The target, a YhcH/YjgK/YiaL family protein from Prevotella: MVIADLNAACRYYGLHPKMKELMEYVLHHDFSGQEAGRITLDGRGLFINLDEVELKTKDRQRLEFHRRYIDMQVPLLKEETMGWTPVSGLGIPDIAYNPDTDCGFYTQEAKEYFKVRPGLFVLFFPEDAHAPVIGDGRQRKLVGKIRL

The starting binder, a 67-residue minibinder: RRRAAAADDDDDEDDERFLTPEELRRMMQNPENYPEVLQVLYRRRGKSPEAQRLFDELWEAYKAYRQ

The two are predicted to dock like this:
């Protein structure tokens, strides 16, 4: 798992062949007038979901994991709390992994929590179970997806 | 014709044809279906604020059912 400043994004370009393309798009595109939805950069191999969501209390948020995609999560409107736990410590998912959604779920809470303000990004890899969108009020955020 | 567009849209069209709003409501009457319905609602969440709200509500019901 990575949490870092968007101004240091180039440090992380070597983590995947499409990472530079994703991060450069996020750095240079103006999202302020964009409608929520999917922005396709390279078919199913690289896209961004621009989400408008209601933040939730920690106890109401799901713990999720992916197998086929790296997440790049970028809050745009306000600070967001995210939970994290290594998948290796979790056992059998409460909701089995589904390849159509690239997602499985646990009902347990994450073991670590951190705050992500606008200007920061987080990378979640398949080994990183995460509980995003924790807080109060509305959030607007990017979820970039790179297929492994 | 629309081969490229069909490739981009096929999952969404198949998903909507496969599980109508009425079928989802019927499935939600039986908690054994919650995992499958949660996955459908999760898939639709980026396109539908209603799917996002229903996911969140069903997630709370699923946790309560599992306790």
């Amino acid at each position: 798992m990575v949490i870092a400043d968007l101004n240091a994004a180039c440090r992380y370009y070597g983590l995947h062949p499409k990472m530079k393309e994703l991060m450069e798009y996020v750095l240079h595109h103006d999202f302020s007038g964009q409608e929520a939805g999917r922005i396709t950069l390279d078919g199913r191999g690289l896209f961004i979901n621009l989400d408008e969501v209601e933040l939730k209390t920690k106890d109401r948020q799901r713990l999720e994991f992916h197998r086929r995609y790296i997440d790049m999560q970028v809050p745009l409107l306000k600070e967001e709390t995210m939970g994290w736990t290594p998948v290796s410590g979790l056992g059998i998912p409460d909701i089995a992994y589904n390849p159509d959604t690239d997602c499985g779920f646990y009902t347990q809470e994450a073991k670590e929590y951190f705050k992500v303000r606008p200007g920061l990004f987080v990378l979640f890899f398949p080994e990183d179970a995460h509980a995003p969108v924790i807080g109060d009020g509305r959030q607007r955020k990017l979820v970039g997806k790179i297929r492994l | 014709r629309r081969r490229a567009a069909a490739a981009d849209d096929d999952d969404d069209e198949d998903d909507e044809r496969f599980l109508t709003p009425e079928e989802l409501r019927r499935m939600m009457q039986n908690p054994e279906n919650y995992p499958e319905v949660l996955q459908v609602l999760y898939r639709r969440r980026g396109k539908s604020p209603e799917a996002q709200r229903l996911f969140d509500e069903l997630w709370e019901a699923y946790k309560a059912y599992r306790q």

The binder's second and third helices lie against a patch of strands and loops. The target offers nonpolar surface at I95, C103 and F105, with charged residues such as K56, R60, R62, E64 and D94 around it. All structures here, and the effect of each sequence change, come from prediction rather than measurement.

## Trial 1: Y42I

The binder's Y42, in helix 2, hydrogen-bonds to the target's E64 and rests against T101, C103 and F105. With Y42I the modelled interface deteriorates sharply, and the binder can no longer be placed reliably. Isoleucine probably lacks the reach to cover this surface, and it has no hydroxyl for E64.

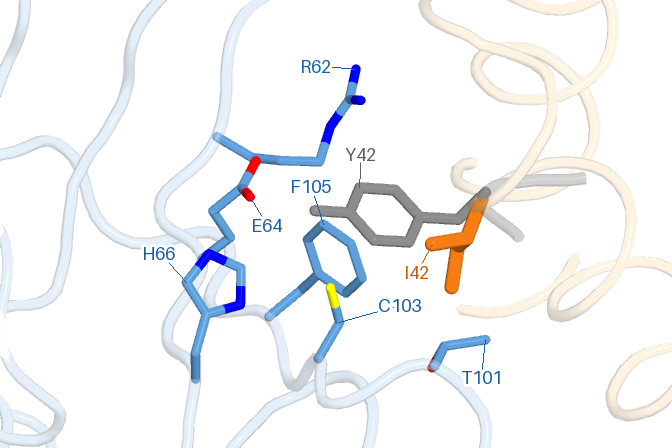
Y42I near the target's E64, T101, C103 and F105, with the old side chain gray, the new one orange and target residues blue. Each close-up shows one of several predicted models, with close polar atoms joined by dashes; only those that persist from model to model count as bonds in the text.

## Trial 2: A5L

A5L alters a binder loop residue with no consistent target contact. Predicted affinity is lower. The leucine only grazes the target's T101 and the binder repositions, but the contacts do not explain the loss.

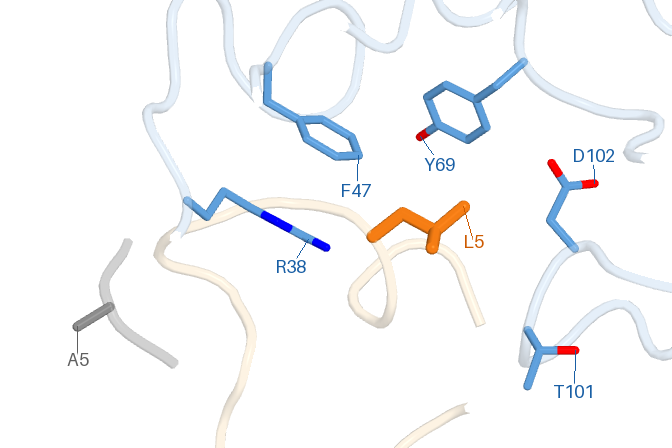
A5L near the target's R38 and T101, with the old binder superposed on the new pose.

## Trial 3: L38R and K63Y

The binder's L38 leans on the target's I95, while K63, in helix 3, touches T107 and hydrogen-bonds to the backbone of D59. Together, L38R and K63Y are predicted to be very harmful, leaving no dependable binding mode. A charge beside nonpolar I95 could be responsible, as could the loss of the lysine's bond.

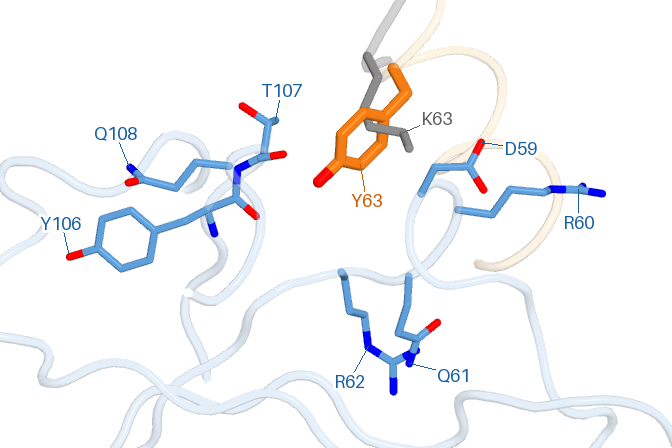
K63Y near the target's D59 and T107, with the variant superposed on the earlier pose.

## Trial 4: D56N and R66P

D56N and R66P replace two salt-bridging residues in binder helix 3, paired with the target's K56 and D94 respectively. The modelled interaction gets weaker. The asparagine still touches K56 without the charge pairing, and the proline has no lasting contact. Proline may also unsettle the helix end, though the two effects cannot be separated.

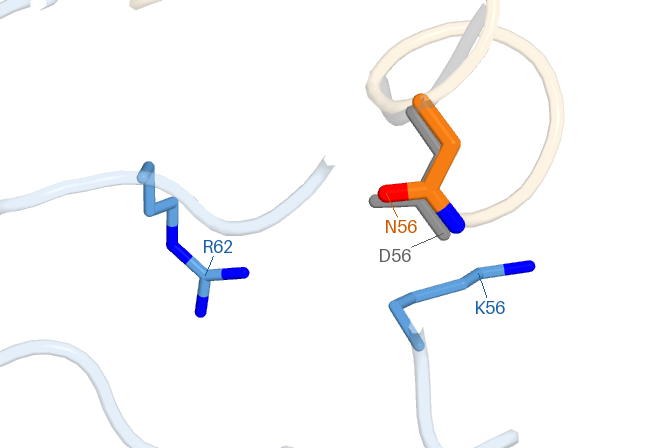
D56N beside the target's K56 and R62.

## Trial 5: K47R

K47R keeps the charge of a binder loop residue that does not regularly touch the target. The predicted effect is negative. The arginine finds no partner either, but the binder's P35, Y42 and E60 lose contacts while G46 and Q52 gain them, suggesting an indirect effect through the loop.

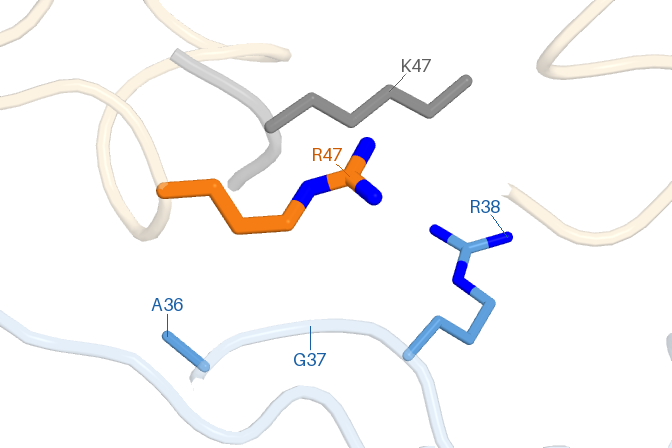
K47R near the target's A36, G37 and R38.

## Trial 6: D56T

D56T neutralizes the binder aspartate that pairs with the target's K56. It is predicted to be harmless, though with no gain the parent sequence stays. Threonine keeps touching K56, so the salt bridge appears dispensable, which makes R66P the likelier cause in trial 4.

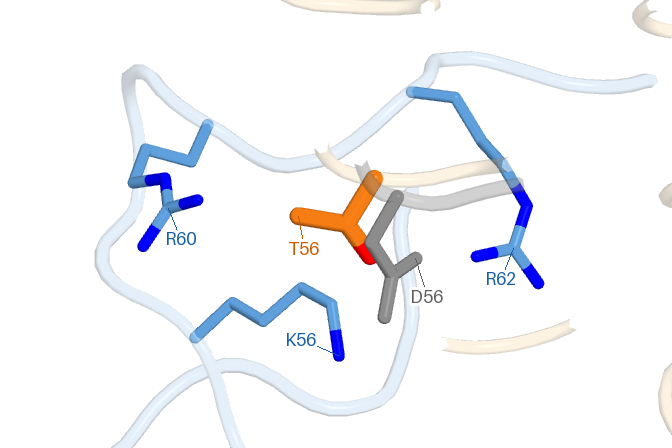
D56T beside the target's K56, R60 and R62.

## Trial 7: Y62F and R66L

The binder's Y62 lies against the target's I95 and T107 and hydrogen-bonds to the backbone of D94, while R66 forms a salt bridge with D94. With Y62F and R66L the modelled interface improves, and both enter the parent sequence. The binder shifts, F62 meets D94, I95 and T107, and L66 rests on D94. Close nonpolar contact may serve this loop better than polar bonds that compete with water, but neither substitution can be credited alone.

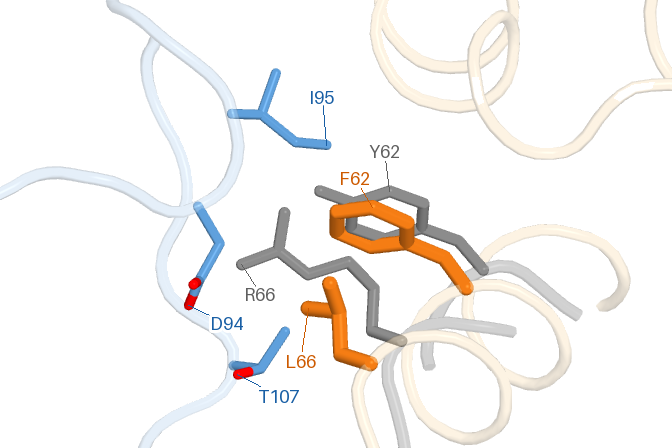
Y62F and R66L against the target's D94, I95 and T107.

## Trial 8: L38V and E60K

L38V shortens the binder side chain on the target's I95, and E60K reverses the charge of one touching the target's R60. Predicted affinity is far lower, and no credible placement emerges. Valine may fall short of I95, lysine may be repelled by R60, or both.

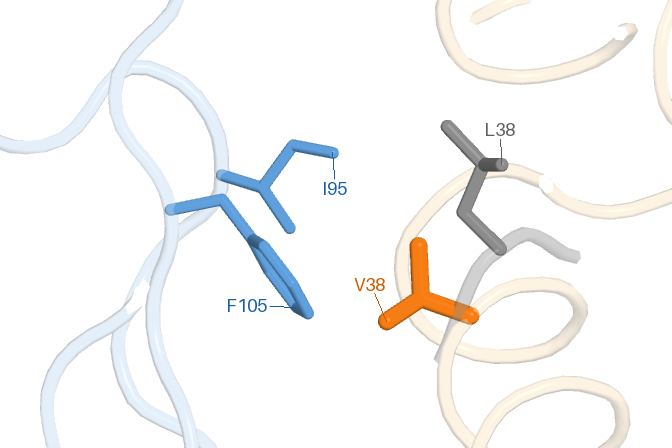
L38V near the target's I95 and F105.

## Trial 9: Q39F and Y42S

The binder's Q39 touches the target's I95 and N98 and hydrogen-bonds to T101 and the backbones of A96 and C103. Y42 binds E64 and covers T101, C103 and F105. Combining Q39F with Y42S has a strongly negative predicted effect, and the arrangement of the complex becomes uncertain. Neither replacement can plausibly reproduce these bonds, and serine also gives up the ring.

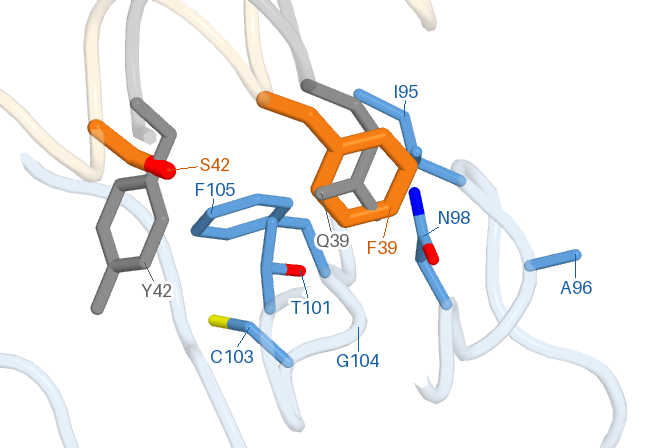
Q39F and Y42S near the target's A96, T101, C103 and F105.

## Trial 10: F55L and E60D

F55L and E60D shorten two side chains in binder helix 3, the first lying against the target's R62 and F105, the second against R60. The modelled interaction gets much weaker. In a shifted complex, the aspartate forms a salt bridge with R60, but the leucine reaches only R62. The lost aromatic contact with F105 is a plausible cause, though it is not tested alone.

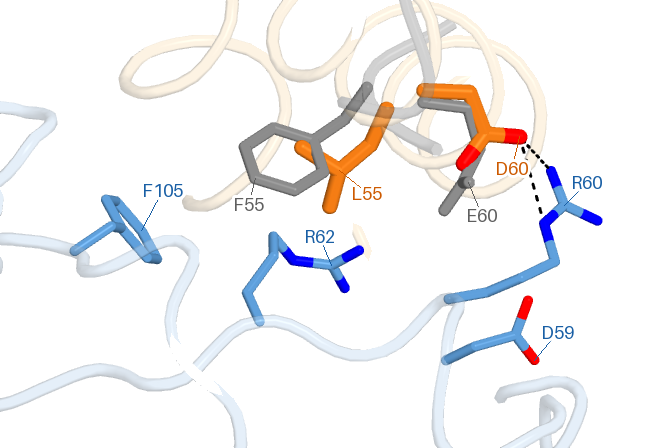
F55L and E60D near the target's R60, R62 and F105.

## Trial 11: A4Y and Y42M

A4Y enlarges a binder loop residue with no regular contact, and Y42M replaces the tyrosine that bonds to the target's E64. The modelled interface deteriorates severely. The binder moves, Y4 finds no stable partner, and methionine touches C103 and F105 without bonding to E64. Taken with the earlier substitutions at 42, this suggests that nonpolar bulk cannot stand in for tyrosine's ring and hydroxyl.

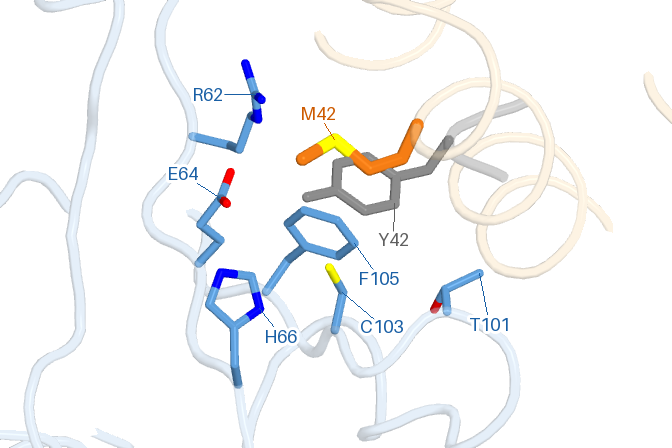
Y42M near the target's E64, C103 and F105.

## Trial 12: R45Y

The binder's loop residue R45 sits close to the target's R62, positive charge beside positive charge. R45Y is predicted to be helpful and joins the parent sequence. The tyrosine settles against the target's V53 and R62 and hydrogen-bonds to K56 and R62. As the binder repositions, its G46 makes a backbone hydrogen bond with the target's E52, and its K47 reaches G37 and N49. The gain probably combines relief of repulsion with these new contacts.

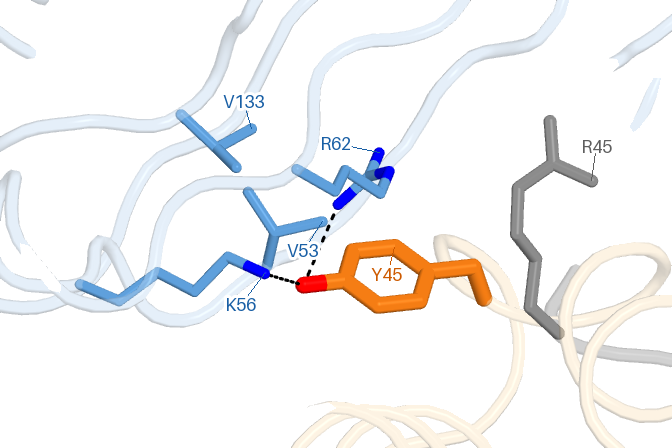
R45Y among the target's V53, K56, R62 and V133.

## Trial 13: P35K and Q52N

The binder's P35 touches the target's I95, and Q52 lies along V53 and E54, bonding to the E54 backbone. With P35K and Q52N, predicted affinity is essentially unchanged, and neither is kept. The lysine retains I95 and bonds to the target's D94 backbone, while the asparagine switches to the E52 backbone. These gains may offset losses at the binder's Y45 and W59.

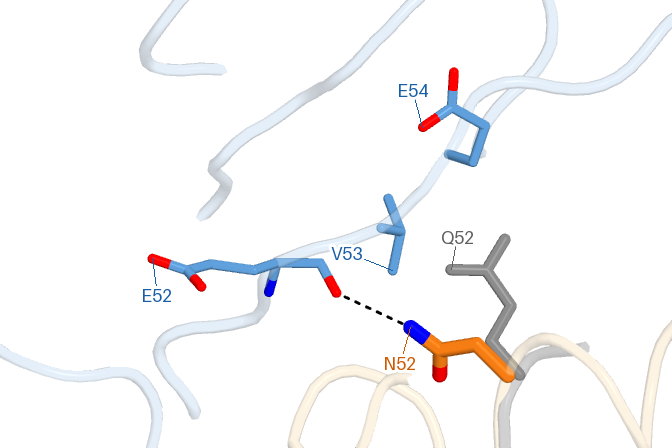
Q52N beside the target's E52, V53 and E54.

## Trial 14: E60Q

E60Q removes the charge from the binder residue touching the target's R60. The predicted effect is neutral, and the parent sequence stands. Glutamine makes the same contact, so a negative charge seems unnecessary here.

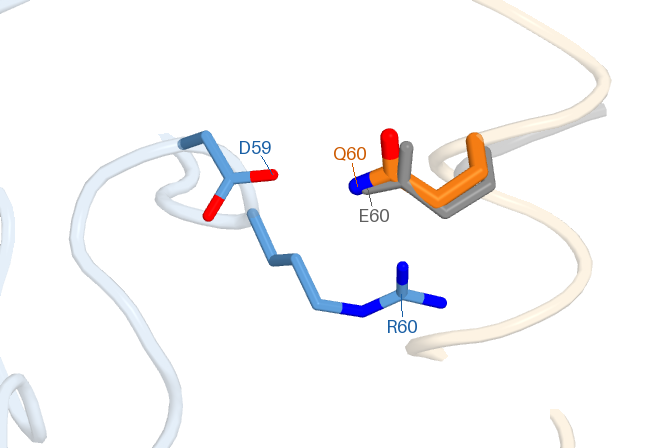
E60Q near the target's D59 and R60.

## Trial 15: Q39W

Q39W puts a large ring where the binder's glutamine bonds to the target's A96, T101 and C103. The modelled interaction gets weaker. Tryptophan touches the target's I95, N98, T101, C103 and F105 but makes none of those bonds, and the binder's L38 loses I95. Broader contact apparently does not repay the lost hydrogen bonds.

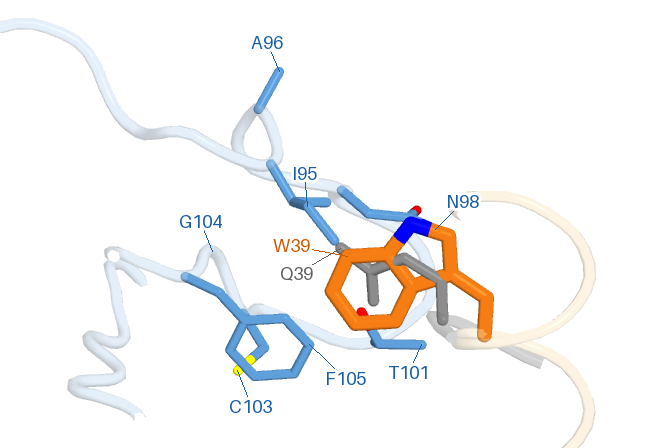
Q39W among the target's I95, A96, N98, T101, C103 and F105.

## Trial 16: Q52E and F62I

Q52E adds a charge to the binder residue along the target's V53 and E54, and F62I replaces the ring against D94, I95 and T107. The pair is predicted to be harmful. The glutamate gains salt bridges with the target's K56 and R138, but isoleucine keeps only I95, and the binder's Q39 and W59 lose backbone bonds to the target. Losing the ring may outweigh the new charge pairs, although neither change is isolated.

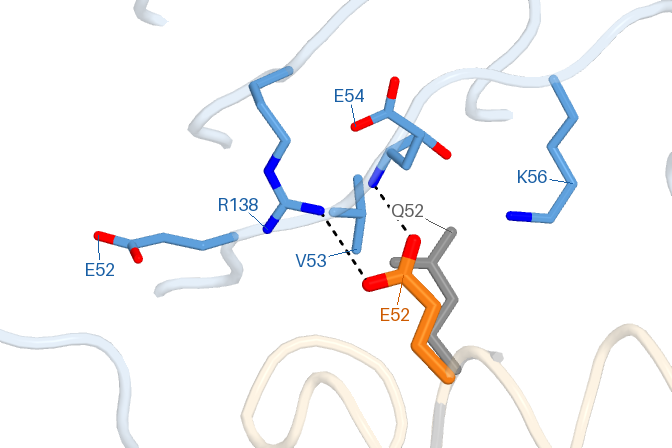
Q52E near the target's V53, E54, K56 and R138.

## Trial 17: L38I

L38I moves the branch point of the binder side chain resting on the target's I95. The modelled interface holds steady, and the substitution is not adopted. Isoleucine keeps the contact, so a nonpolar residue of this size seems sufficient.

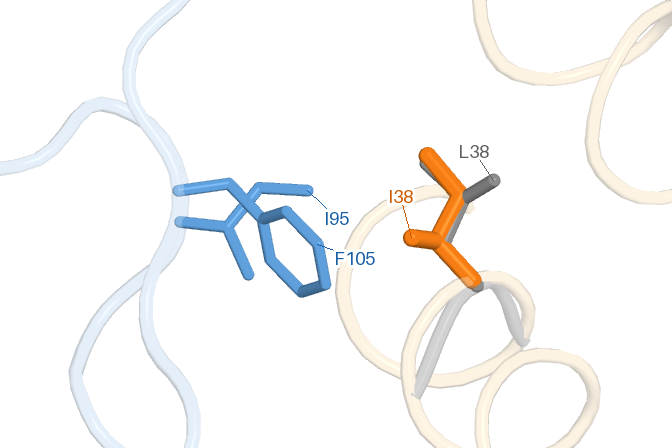
L38I near the target's I95 and F105.

## Trial 18: D14R

In the parent sequence, binder loop residue D14 forms a salt bridge with the target's R38. D14R leaves predicted affinity about where it was and is not retained. The arginine has no persistent contact, while the binder's R43 pairs with the target's D100. The original bridge may contribute little, or the new one may compensate.

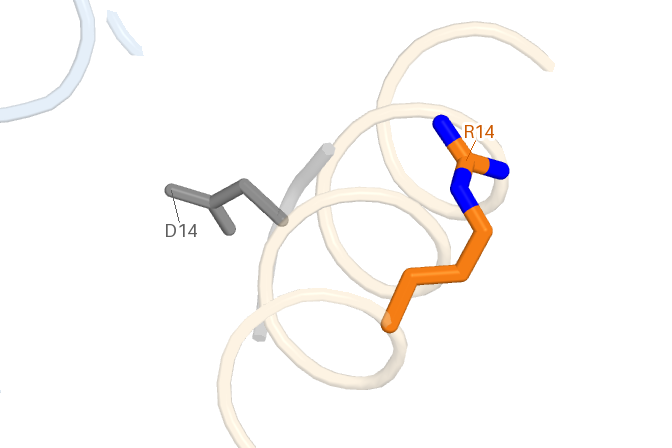
D14R, with the old binder superposed on the new pose and no target residue close enough to draw.

## Trial 19: P35A

P35A replaces the binder proline touching the target's I95. It is predicted to be harmless but brings no gain, so the parent sequence is unchanged. Alanine still reaches I95, suggesting that the proline ring is not needed.

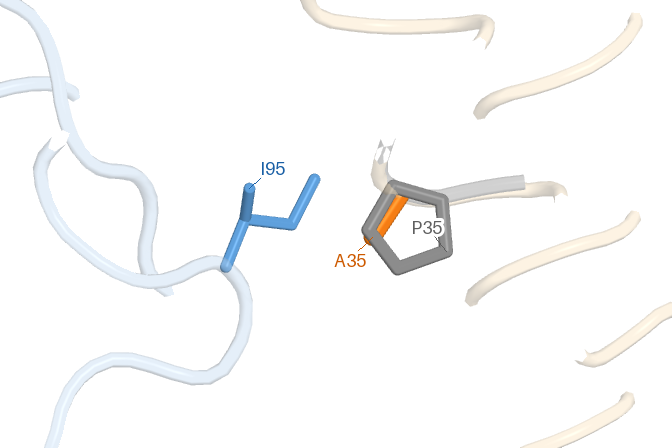
P35A beside the target's I95.

## What this target wants

The best design is that of trial 12. It carries R45Y, Y62F and R66L, and its modelled interface is confidently placed and much improved over the start.

Its sequence: RRRAAAADDDDDEDDERFLTPEELRRMMQNPENYPEVLQVLYRRYGKSPEAQRLFDELWEAFKAYLQ

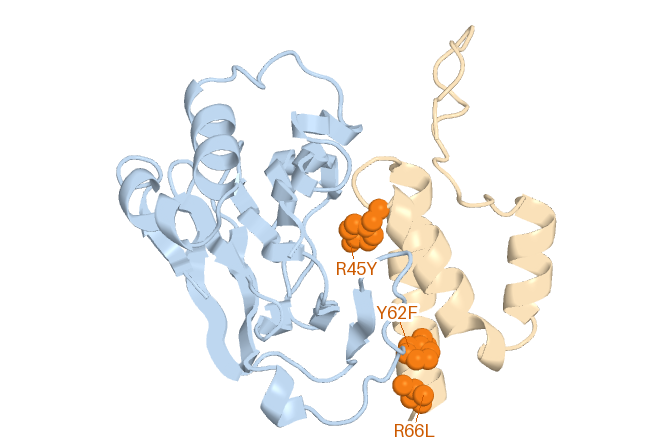
The final complex, with the target pale blue, the binder pale orange and side chains that differ from the start as orange spheres.

In binder helix 2, the predictions favor tyrosine at 42, to cover the target's C103 and F105 and bond to E64; glutamine at 39, to bond to A96, T101 and C103; and leucine or isoleucine at 38, against I95. In the following loop they favor tyrosine over arginine at 45, beside the target's R62, and lysine over arginine at 47.

In helix 3, they favor phenylalanine at 55 and 62 and leucine at 66, although that evidence comes from paired substitutions. The binder's W59 spans the target's R62, I95, F105, Y106 and T107 and looks central, but it is never varied. Binder positions 14, 35, 56 and 60 each tolerate some change.

The changes to avoid, by these predictions, are replacing the interface rings with aliphatic side chains, trading the hydrogen bonds at 39 for bulk, placing positive charge beside the target's R62, and probably putting proline at 66. Peripheral salt bridges appear to matter less than well-seated rings and the hydrogen bonds around them.